A minibinder against a bacterial nuclear transport factor 2 family protein

The starting design is a helical minibinder of 82 residues that lies across helices and a loop of its target, a bacterial nuclear transport factor 2 family protein. All structures and changes in binding described here come from computed predictions of the interface, not from measurement.

Target sequence: MTESIIVRVVNQYMAAWNTADAGIRNGLLRDCWSERGNYIDPTVVLAGRDALAMHIAQVQSRRPGAKLEFMSGVDVHHNVVRFLWRLVRADGTAGETSIDFGEIGSDLKLTKIVGFFGAVPMLPK

Starting design: SVAELLKKAETMPLHELAEAYKKLSPAEQKEFARNLKDPDLQFVVARMAKDSGLAGYKVGKENYKAATAGDPEKQERLKYLQ

The two are predicted to dock like this:
């Protein structure tokens, strides 16, 4: 099955999160993340590839052996993406399913990821 | 072989494609670049070849330019292949 280039770029982004060697991770990010790309989740706001690489290293340090796994395919339209993921710890336990939204730049690299953790809020009464 | 890599290129992880390309001889790199048909892959491979000083960059850039001649958005990507 042929995958779109955008899905393959997102797959490399996830591989970077799952790579412990900083040199290899930096190479993966260079090919899938724009130099000035922005990453946002409930805990951090990061500007640029270097900040993201440092953040990934910090998360891996706090959770040795943990991996991110897709909980959905990568949904794509225009140059935007969304996908579900979860963190799976070394002991096999998993965090809540989370969602990322992303944007792909003209260089075919991610320029933005915005993540939301856990279940969406219930409708207000 | 180049033929086998061309088939796998449509689905393999991009970093594995890059490593496989680097292991090709210069003549094989040119053959691969010449025969790659997907314009998005043409761009990605040409950029990697340029950034790493590998063969196939010029052939890949020219093929990408020709394949995307009717697409202004994709023509804008040529600035990354200078």
């Amino acid at each position: 099955m042929t995958e779109s280039i955008i899905v393959r770029v997102v797959n490399q982004y996830m591989a970077a999160w799952n790579t412990a060697d900083a040199g290899i991770r930096n190479g993966l990010l260079r090919d899938c993340w724009s130099e000035r790309g922005n990453y946002i989740d409930p805990t951090v706001v990061l500007a640029g590839r270097d900040a993201l690489a440092m953040h990934i290293a910090q998360v891996q340090s706090r959770r040795p052996g943990a991996k991110l796994e897709f909980m959905s395919g990568v949904d794509v339209h225009h140059n935007v993406v969304r996908f579900l993921w979860r963190l799976v710890r070394a002991d096999g336990t998993a965090g809540e399913t989370s969602i990322d939204f992303g944007e792909i730049g003209s260089d075919l690299k991610l320029t933005k990821i915005v993540g939301f953790f856990g279940a969406v809020p219930m409708l207000p009464k | 072989s180049v033929a086998e890599l061309l088939k796998k290129a449509e689905t393999m992880p991009l970093h594995e494609l890059a490593e496989a390309y680097k292991k090709l001889s210069p003549a094989e790199q040119k053959e691969f670049a010449r025969n790659l048909k997907d314009p998005d892959l043409q761009f990605v491979v040409a950029r990697m070849a340029k950034d790493s000083g590998l063969a196939g960059y010029k052939v890949g850039k020219e093929n990408y330019k020709a394949a995307t001649a009717g697409d202004p958005e994709k023509q804008e990507r040529l600035k990354y292949l200078q």

Residues belong to the binder unless marked as the target's. The backbones of Ala9, Glu10 and Met12 hydrogen-bond to target Arg8, and Glu10 also bonds to target Thr2. In helix 2, Leu14 rests against target Ile5, Arg8 and Val9, while His15 meets target Gln12 and Leu28. Helix 4 lays Asp40, Phe43, Val44 and Arg47 over target Ile5 and the stretch from target Asp107 to Lys109. From helix 6, Arg77 and Tyr80 hydrogen-bond to target Ser106. Each trial alters the parent sequence, meaning the best design so far, and is compared with it.

Trial 1 changes Arg47 to Phe and Tyr80 to Lys, which presumably makes the binder far inferior to the parent sequence in predicted binding. In the parent, Arg47 hydrogen-bonds to the backbone of target Asp107, while Tyr80 lies against that residue and bonds to target Ser106. Phenylalanine has no side-chain donor and lysine has no ring, so either could loosen the hold on this loop. The variant cannot be placed reliably, leaving its contacts unknown.

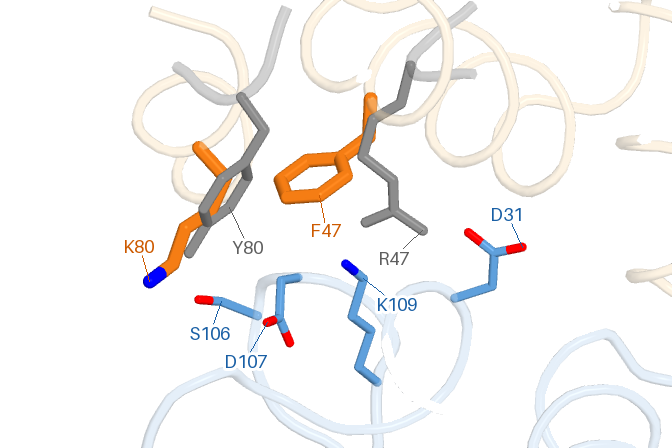
Arg47 to Phe and Tyr80 to Lys near target Asp31, Ser106, Asp107 and Lys109, with old side chains gray, new ones orange and target residues blue. Here and below, any dashes link polar atoms that lie close in one sampled model; some don't hold up in repeat predictions, and the text doesn't count them.

Trial 2 takes Leu14 to Ile and Leu41 to Val. On this prediction, the pair would make binding much weaker. Leu14 covers target Ile5, Arg8 and Val9, and Leu41 in helix 4 grazes the same patch. Both replacements stay hydrophobic but branch next to the backbone, which may spoil the fit or strain the helices. No dependable complex emerges to settle the matter.

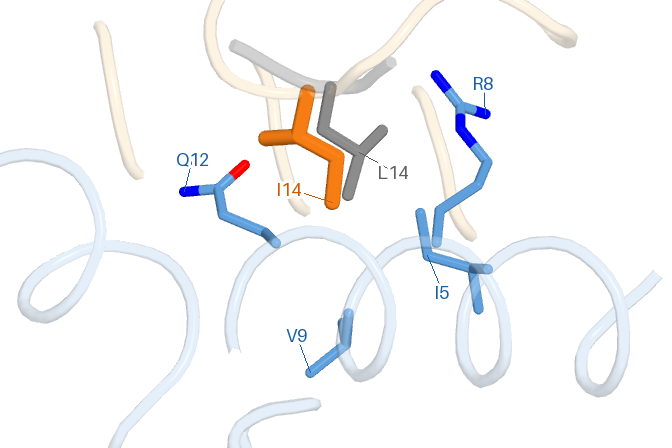
Leu14 to Ile beside target Ile5, Arg8, Val9 and Gln12.

Under Glu10 to Trp and Tyr80 to Lys, in trial 3, the predicted affinity moves sharply downward. The substitutions remove the side chains that bond to target Thr2 and Ser106, and the binder's position becomes uncertain. Lys80 is shared with trial 1, which casts suspicion on it, but a bulky tryptophan in the loop after helix 1 could also be responsible.

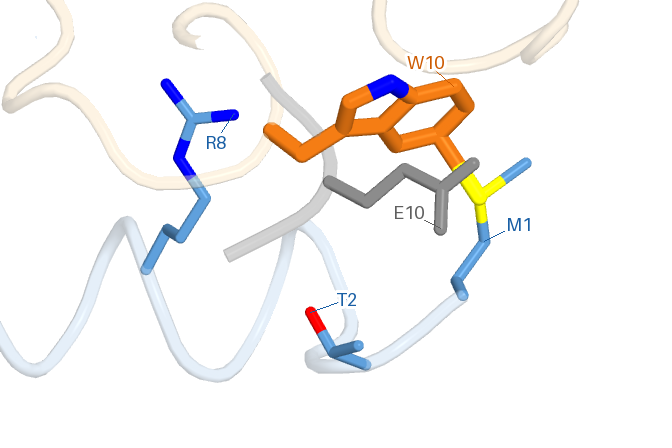
Glu10 to Trp beside target Met1, Thr2 and Arg8.

Trial 4 puts Asp40 to Trp and Arg47 to Tyr on the binder; computed affinity is greatly decreased relative to the parent sequence. Asp40 fits against target Ile5 and Leu108, where tryptophan may be too large despite the nonpolar neighbors. Tyrosine probably cannot reproduce arginine's reach to the target backbone. Both are inferences, since the variant has no trustworthy placement.

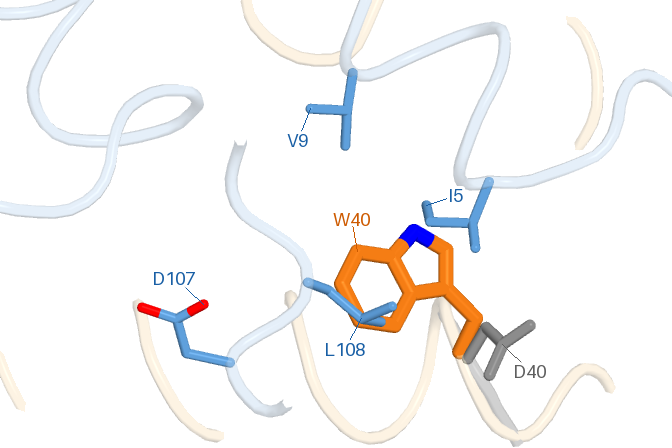
Asp40 to Trp, laid onto the parent's pose, with target Ile5, Val9, Asp107 and Leu108.

In trial 5, Arg47 to Val with Glu73 to Gln is predicted to make the binder inferior to the parent sequence. The short valine loses the bond to target Asp107 and only brushes target Lys109, and elsewhere Leu14 slips off target Ile5. Position 73 in helix 6 makes no lasting contact in either form. Arginine's hydrogen bonding and packing seem to outweigh the cost of sitting near a positive lysine.

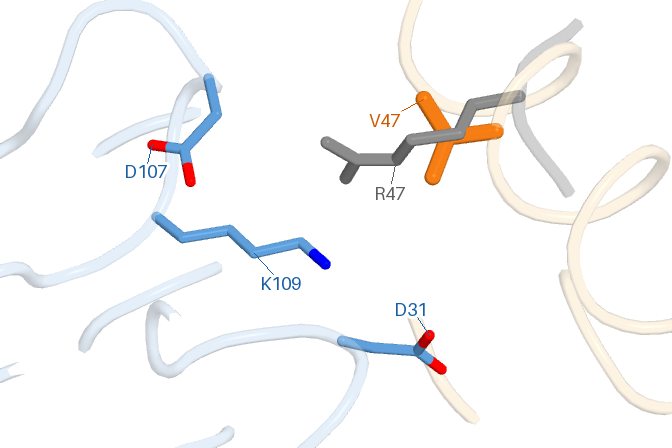
Arg47 to Val among target Asp31, Asp107 and Lys109.

Trial 6 changes Phe43 to Ile and Tyr80 to His, which on this prediction would make binding far weaker. The parent's rings both lean on target Asp107, with Phe43 also reaching target Leu108. Smaller side chains may cover this loop too poorly, although the modelled complex is too uncertain to show it.

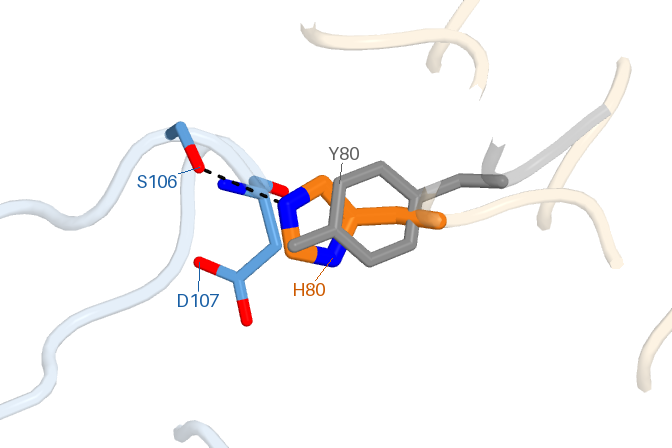
Tyr80 to His next to target Ser106 and Asp107.

Under Met12 to Gln and Tyr80 to Phe, in trial 7, the predicted affinity hardly moves, and the parent sequence is kept. Position 12 still bonds to target Arg8, as suits an interaction made through the backbone. Phe80 gives up the hydrogen bond to target Ser106 but stays against target Asp107, suggesting that the ring matters more than the hydroxyl.

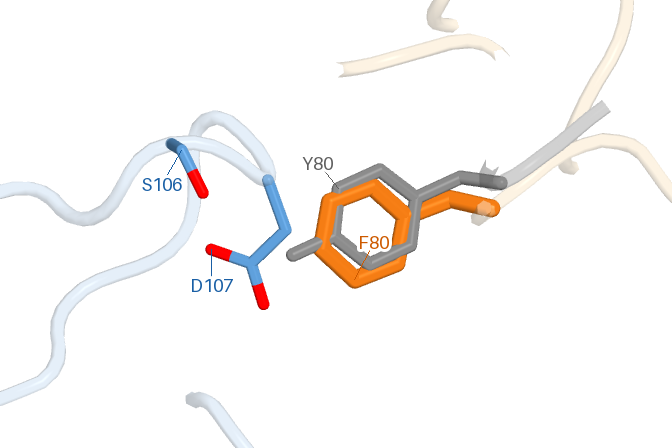
Tyr80 to Phe next to target Ser106 and Asp107.

Trial 8 introduces Met48 to Phe and Lys74 to His; computed affinity is increased, and both enter the parent sequence. Met48 in helix 4 has no stable contact, whereas Phe48 lightly touches target Arg30 and Asp31. Position 74 in helix 6 stays off the interface. The rigid ring may extend the contact surface enough to offset Asp51 now lying near the like-charged target Asp31, but neither substitution is tested alone.

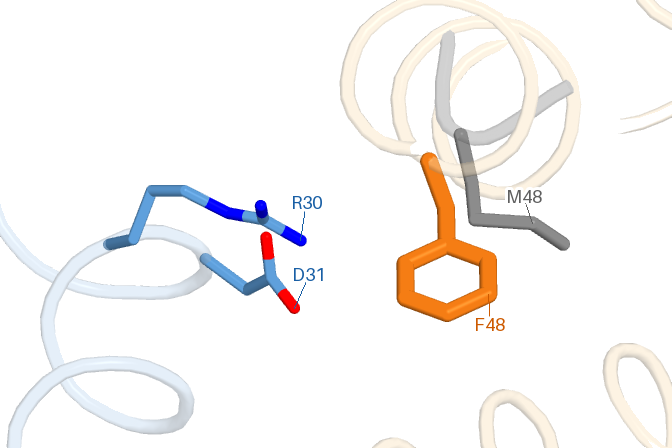
Met48 to Phe beside target Arg30 and Asp31.

In trial 9, Glu76 to Ala with Tyr80 to Phe presumably makes the binder superior to the parent sequence in modelled binding, and both are carried forward. Phe80 again keeps target Asp107 and loses the bond to target Ser106, while position 76 has no consistent partner before or after. The contacts do not explain the gain. Alanine might steady helix 6, or the loss of a negative charge might suit the acidic target loop.

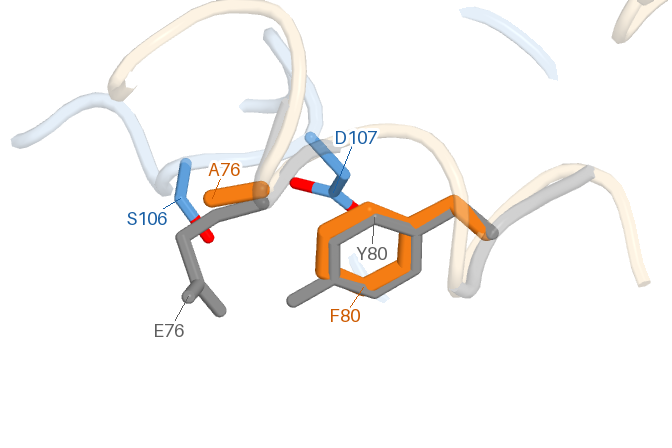
Tyr80 to Phe and Glu76 to Ala with target Ser106 and Asp107.

Trial 10 takes His15 to Phe and Ser52 to Trp, and on this prediction binding would be much weaker. Phe15 preserves the backbone bond to target Gln12 and the contact with target Leu28. Ser52 in helix 4 hydrogen-bonds to target Arg30 in the current parent, but tryptophan merely skims it. That lost bond is the visible difference, though a cost from replacing the polar histidine cannot be excluded.

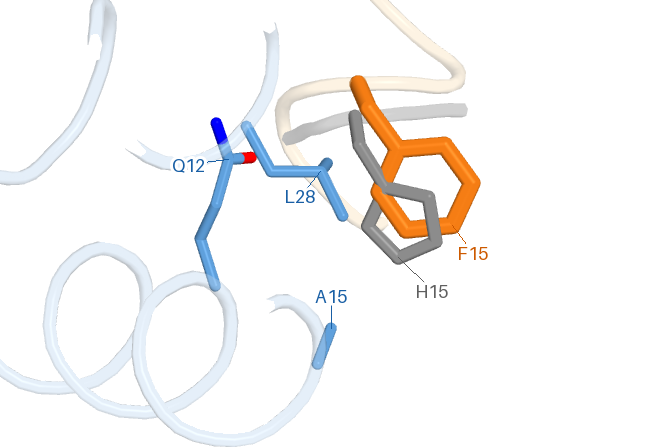
His15 to Phe among target Gln12, Ala15 and Leu28.

Under Ala9 to Thr and Arg47 to Asn, in trial 11, the expected affinity falls steeply. Arg47 by now bridges the backbones of target Asp31 and Asp107, a span for which asparagine is probably too short. Threonine could also disturb the end of helix 1, where Ala9 bonds to target Arg8. The prediction finds no convincing arrangement for the complex.

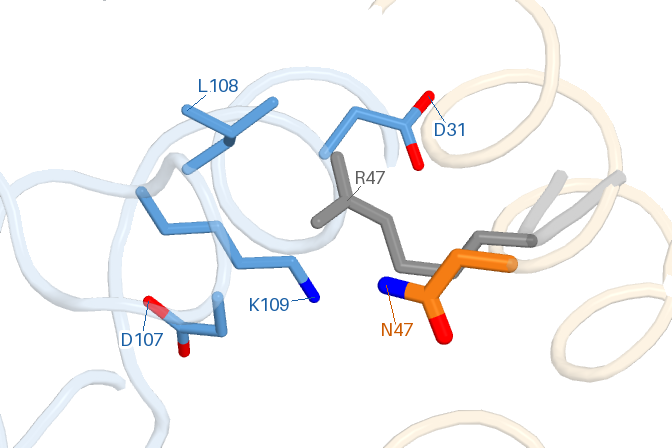
Arg47 to Asn among target Asp31, Asp107, Leu108 and Lys109.

Trial 12 introduces Leu41 to Glu and Phe80 to Lys; predicted affinity is greatly decreased relative to the parent sequence. Charged groups replace nonpolar ones near target Ile5 and against target Asp107, and the binding mode is left unresolved. Lysine might seem a natural partner for that aspartate, yet every variant carrying Lys80 so far fares badly, always alongside another substitution.

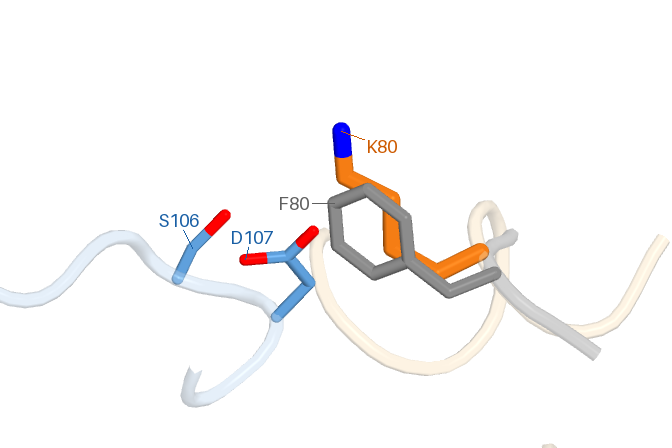
Phe80 to Lys next to target Ser106 and Asp107.

In trial 13, Ala18 to Gly with Val44 to Leu is predicted to make the binder superior to the parent sequence, and both are kept. Val44 reaches only target Ile5, while the longer leucine also meets target Leu108. Further along helix 4, Phe48 settles against target Asp31, and Asp51 gains packing and a backbone hydrogen bond with target Arg30. Better filling of the hydrophobic patch is a plausible cause, though position 18 in helix 2, which makes no regular contact, could act indirectly.

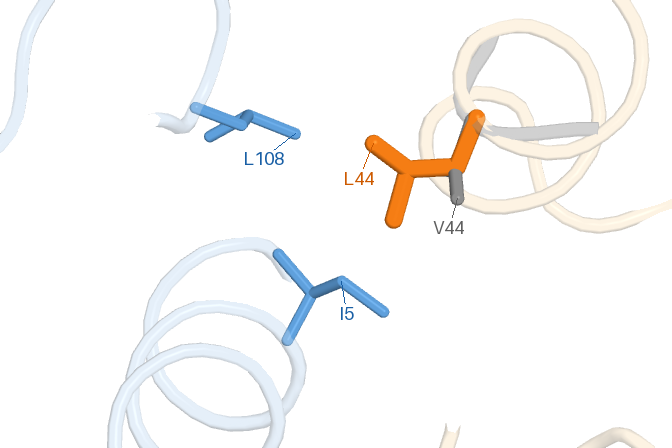
Val44 to Leu beside target Ile5 and Leu108.

Trial 14 changes Glu10 to Trp and Ser52 to Asp, which on this prediction would make binding far weaker. Trp10 retains the backbone bond to target Arg8, and Asp52 turns the hydrogen bond with target Arg30 into a salt bridge. However, Arg47 loses its bond to target Asp31, Phe48 its packing there, and Asp51 its backbone bond to target Arg30. The new charge pair may come at its neighbors' expense, but the tryptophan could share the blame.

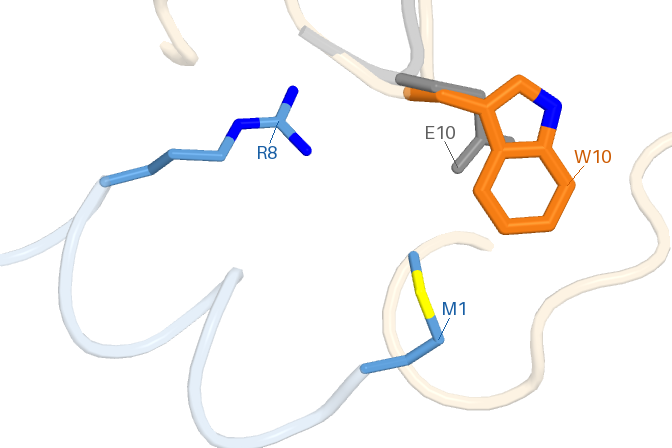
Glu10 to Trp beside target Met1 and Arg8.

Under Leu44 to Val and Phe80 to Tyr, which restore starting residues in trial 15, the computed affinity moves downward. Tyr80 regains its bond to target Ser106 and Phe43 picks up target Leu108, but Val44 no longer reaches that leucine and Arg47 loses its bond to target Asp31. Since tyrosine and phenylalanine look similar in trial 7, the shorter side chain at position 44 is the likelier cause, though it is not isolated.

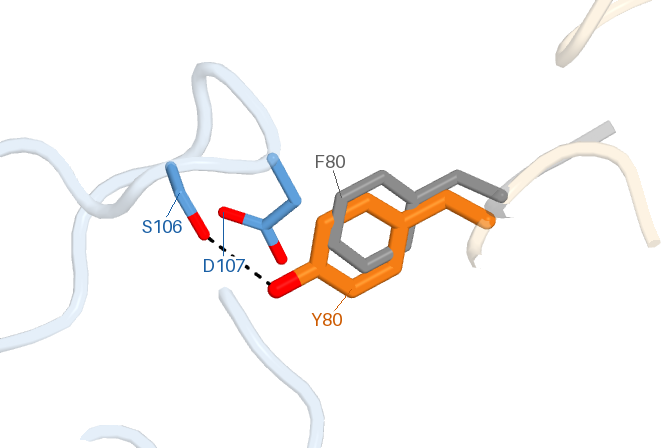
Phe80 to Tyr next to target Ser106 and Asp107.

Trial 16 puts Leu41 to Glu and Arg47 to Tyr on the binder; predicted affinity is far below that of the parent sequence. Leu41 now sits against target Ile5, an unfavorable place for a carboxylate, and tyrosine is unlikely to bridge the target backbone as arginine does. These remain inferences because the variant cannot be positioned with confidence.

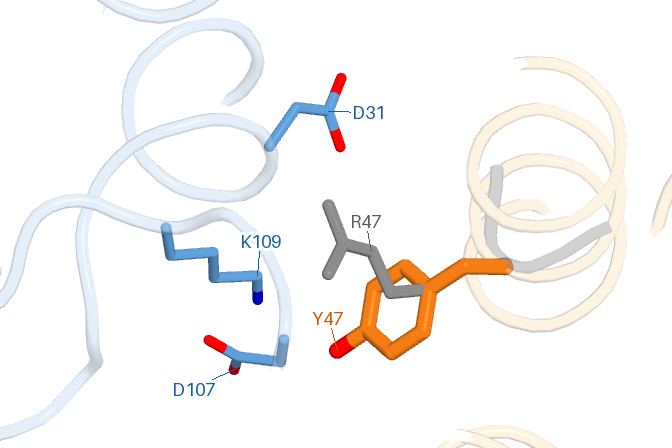
Arg47 to Tyr, laid onto the parent's pose, with target Asp31, Asp107 and Lys109.

The best design overall comes from trial 13 and carries Ala18 to Gly, Val44 to Leu, Met48 to Phe, Lys74 to His, Glu76 to Ala and Tyr80 to Phe. It is predicted to bind far better than the start, with a confidently modelled interface.

Final design: SVAELLKKAETMPLHELGEAYKKLSPAEQKEFARNLKDPDLQFLVARFAKDSGLAGYKVGKENYKAATAGDPEHQARLKFLQ

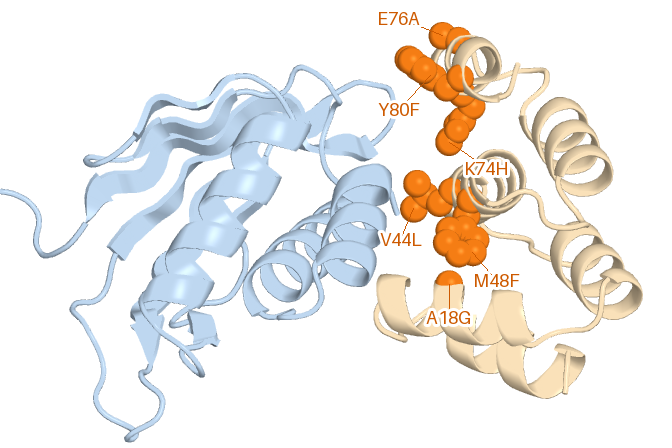
The whole final complex, with the target pale blue, the binder pale orange and side chains that differ from the start as orange spheres.

The predictions favor a binder that covers the target's hydrophobic Ile5, Val9 and Leu108 with leucines at positions 14, 41 and 44, alongside a compact Asp40 that bonds to target Thr2. The backbone at positions 9, 10 and 12 holds target Arg8, and His15 meets target Gln12 and Leu28. Position 47 appears to need arginine's long, hydrogen-bonding side chain to join target Asp31 and Asp107. The target loop suits phenyl rings at 43 and 80, with Arg77 bonding to its backbone, while Phe48, Asp51 and a small polar Ser52 extend the interface to target Arg30 and Asp31.

The predictions disfavor variants that replace Arg47, put glutamate at 41 or lysine at 80, add tryptophan at 10, 40 or 52, or trade the interface leucines for valine or isoleucine. Because substitutions come in pairs, these are patterns rather than separate effects. They also suggest that a new salt bridge or hydrogen bond is worth little when other contacts are lost with it.